# Side-chain changes in a minibinder against a GAF domain-containing protein

The site on this GAF domain-containing protein from Cryptococcaceae mixes exposed backbone, charged side chains and small nonpolar patches. A binder must replace the water around the polar groups with suitable partners while covering the nonpolar surface. Here a 72-residue minibinder is changed stepwise, and each mutant is built on and compared with the running best. All structures and binding outcomes are computed, and none is measured.

Target sequence: MTVPNTRIIKPLISGDNAPGFEELVEKASRTFGFLNLTILAWRAERGSLVRIYSTHPADYPVGGEKVMPPEAEWLQTVIIGQRPHTLWTADEIKRYYNDANEILAMGAGALLCVPVISEGKTLGALNFINKGYTEKDLKAMQELAPRAVASFEQLREEMDVHKETPVQG

Starting binder sequence: MSEFEIFLKALAKPFRKLMERIEKGEFDAFYVKIGYDGETIFIRLFKRDGKFMLKYEEEDEDFVRKLKEFIK

In the starting model, binder strand 1 pairs with the backbone of target G63 and E65, and strand 3 runs along target H162 to V167. Helix 1 lies against target I9, P11 and I13.

## The strand edges and adjoining loops

Y56F, in strand 3, leaves the binder a much weaker one by prediction. Binder Y56 forms backbone hydrogen bonds with target H162 and K163 and packs against K163, E164 and T165. Phenylalanine keeps the backbone bonds but loses the packing in this model, and binder K55, E58 and K68 also lose contacts. The loosening may account for the result, although the contacts do not show why removing a hydroxyl causes it.

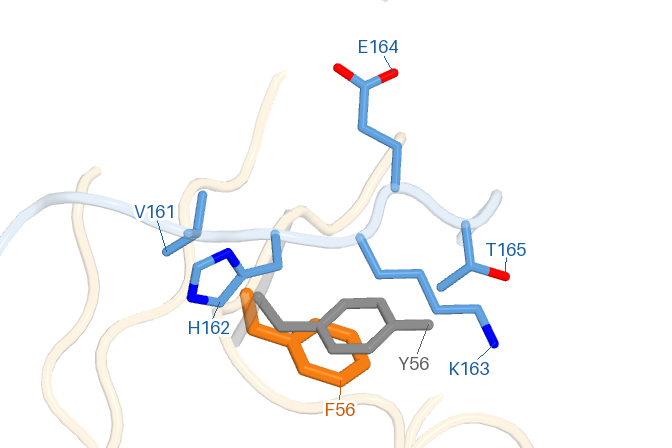
Y56F beside target V161 to T165, with the old side chain gray, the new one orange and target residues blue. Here and below, any dashes link polar atoms that lie close in one sampled model; a bond that most other predictions lack is treated as absent in the text.

Taken together, A29N, K33S and Y36F in strand 1 are a large predicted loss for binding. Binder N29 retains alanine's contacts with target E65 and adds a hydrogen bond to it. Positions 33 and 36, marginal before, contribute little or nothing afterward. Nearby, binder Y31 loses target M159 and binder V32 loses target I13. The added bond evidently does not ensure a gain, but no single change can be blamed.

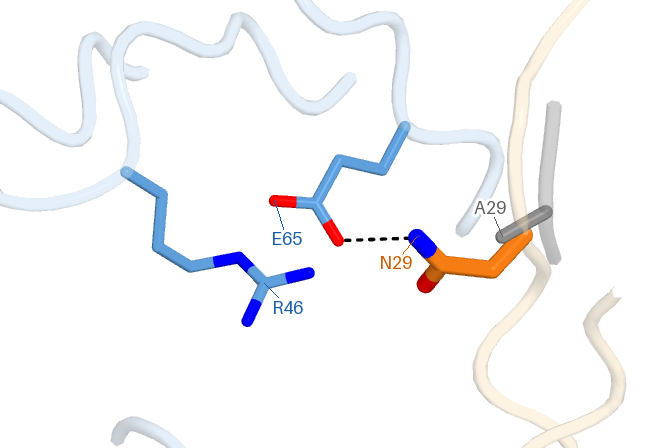
A29N with target R46 and E65.

The complex with the P14G, F27Y and K33R mutant is predicted to be tighter than that of the running best. In the loop before strand 1, Y27 keeps phenylalanine's packing on target P61 and G64, reaches K66 and hydrogen-bonds to R51, as a ring with a polar tip can. R33 bonds to the backbone of target N17, while G14 in helix 1 gives up proline's contact with target I13. The credit cannot be divided, and all three changes are carried forward.

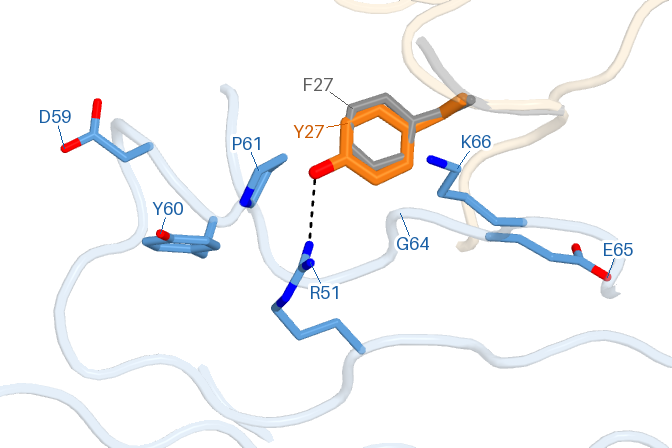
F27Y among target R51, P61, G64, K66 and their neighbours.

L54S, in strand 3, leaves a binder expected to be much weaker. Serine maintains the backbone hydrogen bond to target T165 but loses leucine's packing against target V167. A small polar side chain covers a valine poorly, so strand pairing here probably needs nonpolar support.

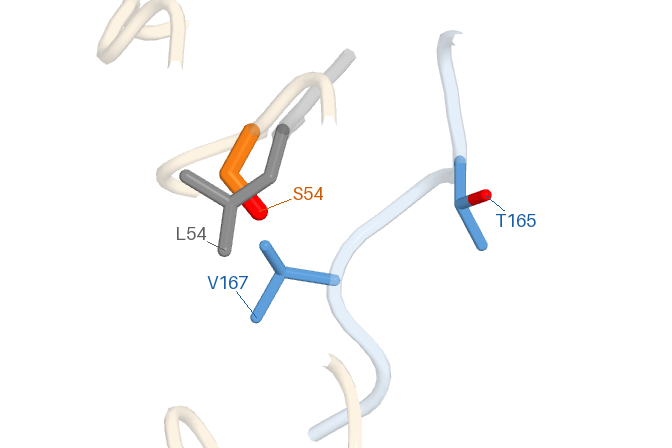
L54S beside target T165 and V167.

In the model, K17F, Y27R and E58Y together are a loss for binding. Binder F17 gains packing on target I13 from helix 1, and loop residue Y58 trades packing on target K163 for a backbone hydrogen bond. R27 loses tyrosine's contacts with target P61 and K66 and puts positive charge near R51, its former hydrogen-bond partner. Repulsion is a plausible contributor, though it is not tested alone.

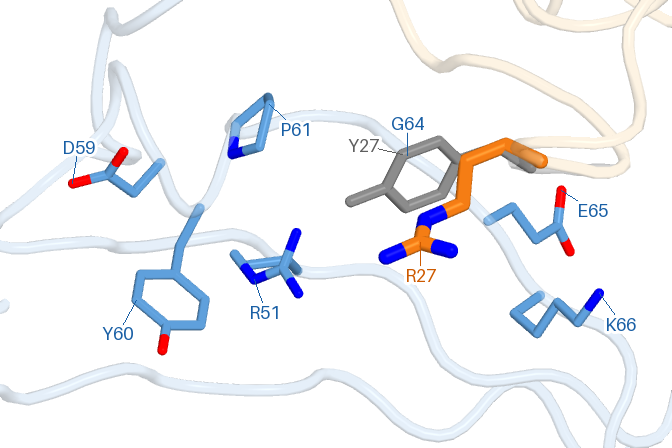
Y27R among target R51, P61, G64, K66 and their neighbours.

## Strand 1 and helix 1

The G35Y mutant is predicted to bind about as tightly as the running best. This strand 1 glycine only grazes target I8, and tyrosine only grazes target D16. The added ring seems to find no surface to cover, and G35 is retained.

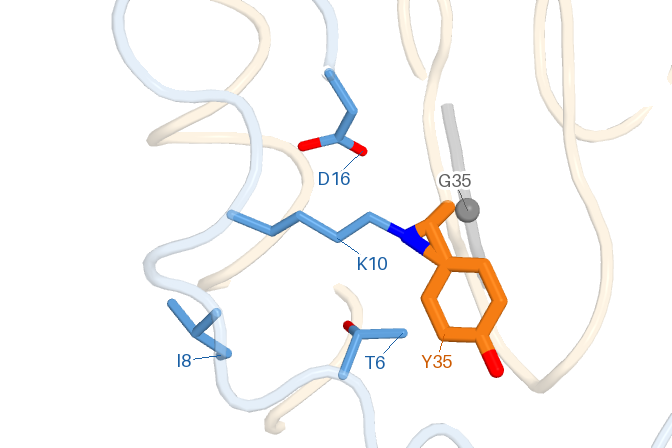
G35Y with target T6, I8, K10 and D16.

A10Q, in helix 1, leaves the binder about equally good by prediction. Alanine lies at the fringe of target P11, and glutamine extends that faint contact to I13 without forming a hydrogen bond. The change is not kept.

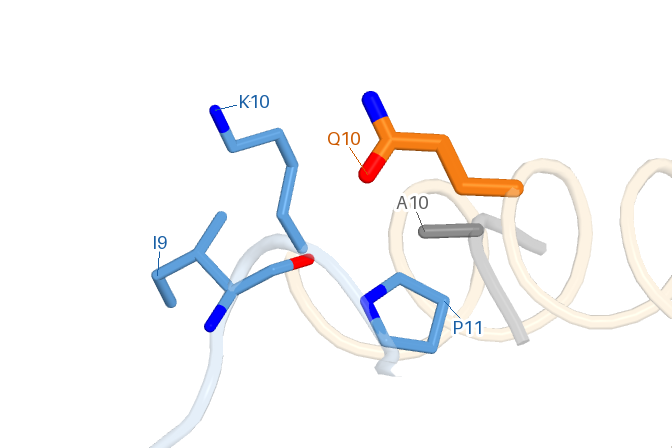
A10Q near target I9, K10 and P11.

As computed, F7D in helix 1 is a large loss for binding. Binder F7 rests on target I8 and P11 in the running best. The mutant cannot be placed reliably, so its contacts are unknown. Setting a carboxylate against this nonpolar patch would probably cost both packing and hydration.

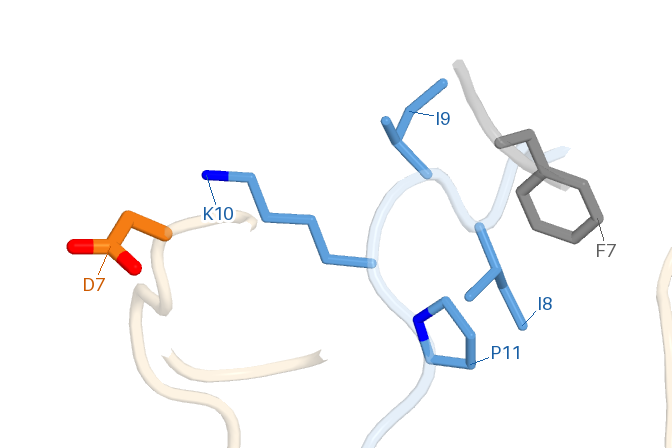
F7D near target I8 to P11, with the mutant laid onto the earlier design's pose.

The complex with the Y31K mutant is modelled as about as tight as that of the running best. In strand 1, tyrosine hydrogen-bonds to target R46 and packs on R46, V50 and M159, whereas lysine keeps only the backbone bond to target G63. Either the ring's contacts matter little or others compensate, such as a new salt bridge between binder R33 and target D16. Y31 stays.

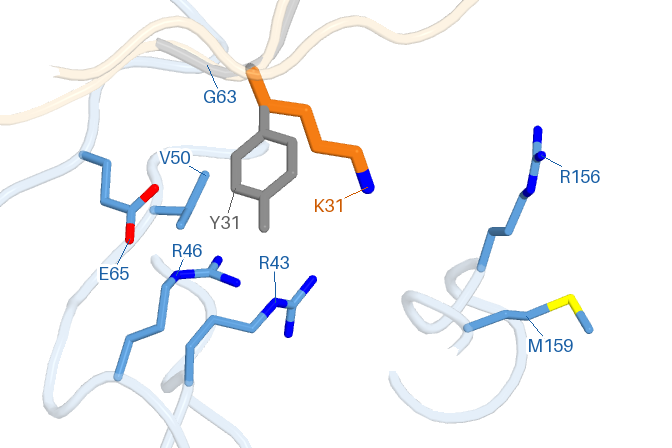
Y31K among target R43, R46, V50, G63, E65, R156 and M159.

## The sheet and the flanking helix

R44T and R48E in strand 2, combined with Y56R in strand 3, leave the binder weaker by prediction. Binder R44 and R48 lose their salt bridges to target E65 and E164, respectively, and position 56 loses both backbone pairing and packing along target H162 to T165. None of the new residues holds a steady contact, and the binder shifts position. Removing R44's positive charge from beside target R46 apparently cannot offset these combined losses.

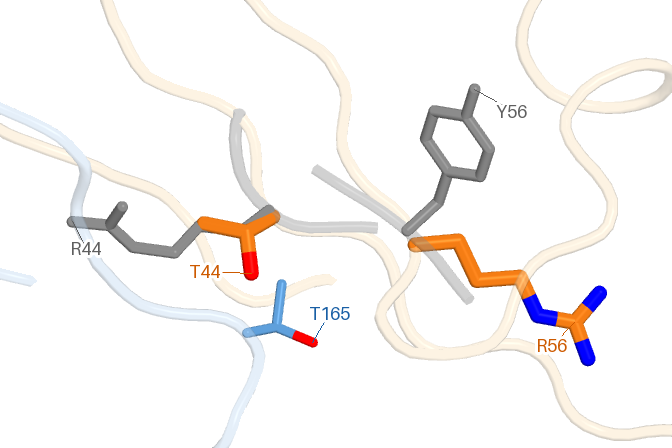
Y56R and R44T with target T165, the old binder being laid onto the new pose.

E3K, near the start of helix 1, makes no appreciable difference to predicted binding. Glutamate only brushes target R7, and lysine has no persistent partner. This charge reversal is probably too peripheral to matter and is not adopted.

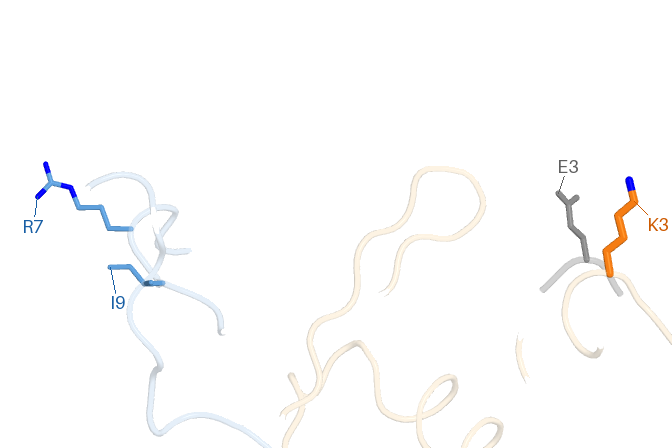
E3K near target R7 and I9.

The F30L mutant is predicted to bind far less tightly than the running best. In strand 1, phenylalanine covers target P61, G63 and G64, while leucine reaches only G64. Glycines leave the backbone exposed, and a flat ring likely fits that surface better than a branched side chain.

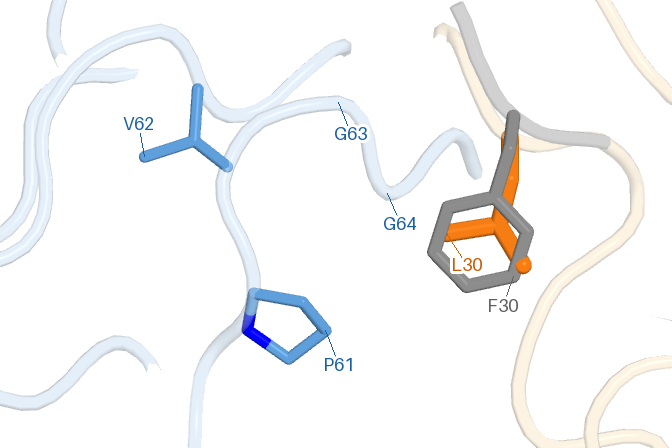
F30L against target P61 to G64.

L11V and R21N in helix 1, with D28N in strand 1, leave predicted binding about where it was. V11 loses leucine's faint contact with target P11, and N21 largely withdraws from target P61. N28 preserves aspartate's hydrogen bonds to the backbone of target E65 and V67, suggesting that these do not require a negative charge. The set is not kept.

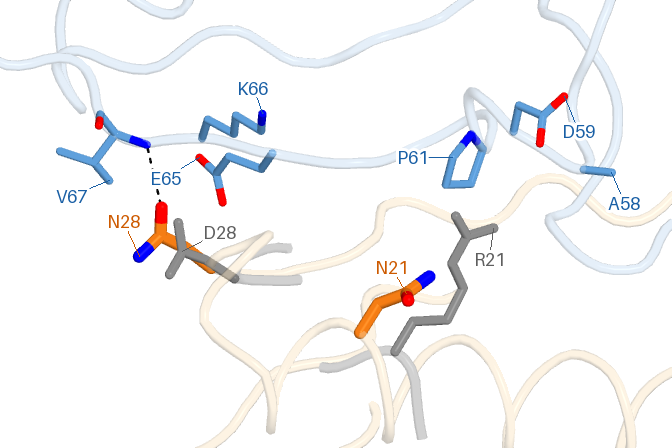
D28N and R21N with target A58, D59, P61 and E65 to V67.

## Strand 3, the binder's C terminus and the neighbouring strands

Y56F, now made alongside G14, Y27 and R33, is a predicted gain for binding. This time phenylalanine keeps both the backbone bonds to target H162 and K163 and the packing on K163, E164 and T165. The same change fares badly in the starting binder, where that packing disappears. A well-seated ring thus seems more important than the hydroxyl, although the contacts do not explain the advantage over tyrosine. F56 is carried forward.

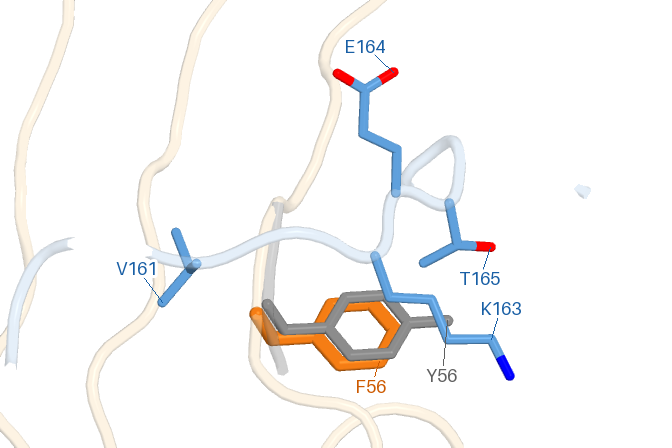
Y56F beside target V161, K163, E164 and T165.

The complex with the E57K mutant is predicted to be tighter than that of the running best. In the loop after strand 3, glutamate packs on target V161 and hydrogen-bonds to H162. Lysine gives up that bond but keeps V161, packs on target E158 and bonds to the backbone of E157. A positive side chain plausibly suits this acidic stretch better, even without a salt bridge. K57 joins the running best.

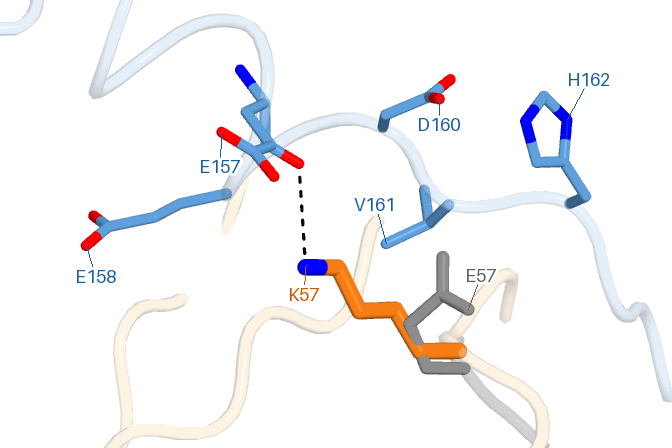
E57K among target E157, E158, D160, V161 and H162.

K72W, at the binder's C terminus, leaves it an equally good binder by prediction, or nearly so. Lysine scarcely reaches target Q168, whereas tryptophan packs on V167 and Q168. Contact between two potentially mobile chain ends may be worth little, and K72 remains.

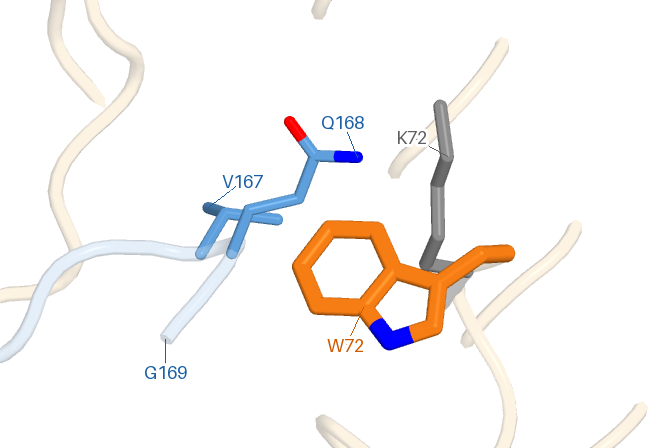
K72W beside target V167, Q168 and G169.

Repeated with F56 and K57 present, F30L is a loss for modelled binding. Phenylalanine's packing on target G63 and G64 dwindles to a light touch, and binder A10 and L11 lose their packing on target P11. The penalty is smaller than before, but both backgrounds point to a preference for the ring.

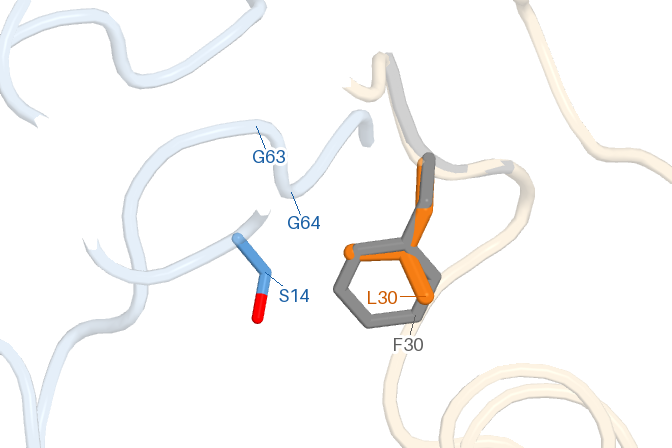
F30L with target S14, G63 and G64.

The F42L mutant is expected to bind about as tightly as the running best. From strand 2, phenylalanine packs on target L155, E158 and M159, while leucine keeps only M159. Binder R33 gains a salt bridge to target E158, which may compensate for this and other lost contacts. F42 is retained.

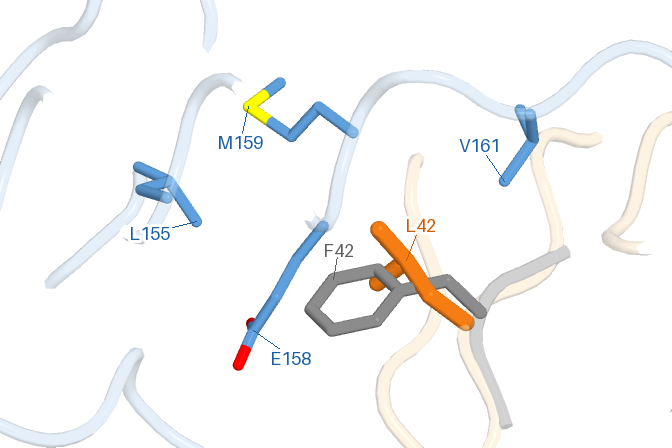
F42L with target L155, E158, M159 and V161.

## What the target asks of a binder

The best design carries P14G, F27Y, K33R, Y56F and E57K. It is predicted to bind far better than the starting binder, and its interface is modelled with confidence.

Final binder sequence: MSEFEIFLKALAKGFRKLMERIEKGEYDAFYVRIGYDGETIFIRLFKRDGKFMLKFKEEDEDFVRKLKEFIK

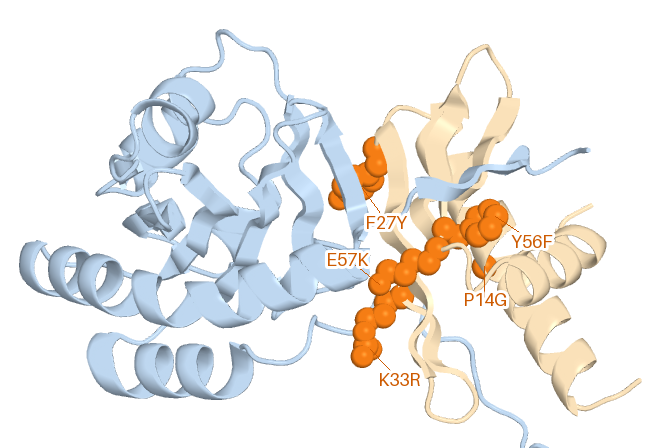
The whole final complex, with the target pale blue, the binder pale orange and side chains that differ from the start as orange spheres.

The predictions favor two stretches of backbone pairing, each supported by side-chain packing. Binder positions 28 to 31 follow target G63 to V67, with an aromatic ring preferred at 30 over the glycines. Positions 52 to 56 follow target H162 to V167, with a nonpolar leucine at 54 and a well-packed ring at 56, where the better choice of ring depends on the background. Phenylalanine at 7 covers the nonpolar patch around target P11.

Around these contacts, the models favor lysine at 57 beside target E157 and E158. Less certainly, because they are changed only in groups, they favor tyrosine at 27 beside target R51 and arginines at 33, 44 and 48 facing target D16, E65 and E164. Positions 3, 10, 31, 35, 42 and 72 tolerate the changes tried without predicted benefit. The changes to avoid, by these predictions, are an acidic residue at 7, a small polar one at 54, leucine in place of the ring at 30 and, more tentatively, positive charge at 27.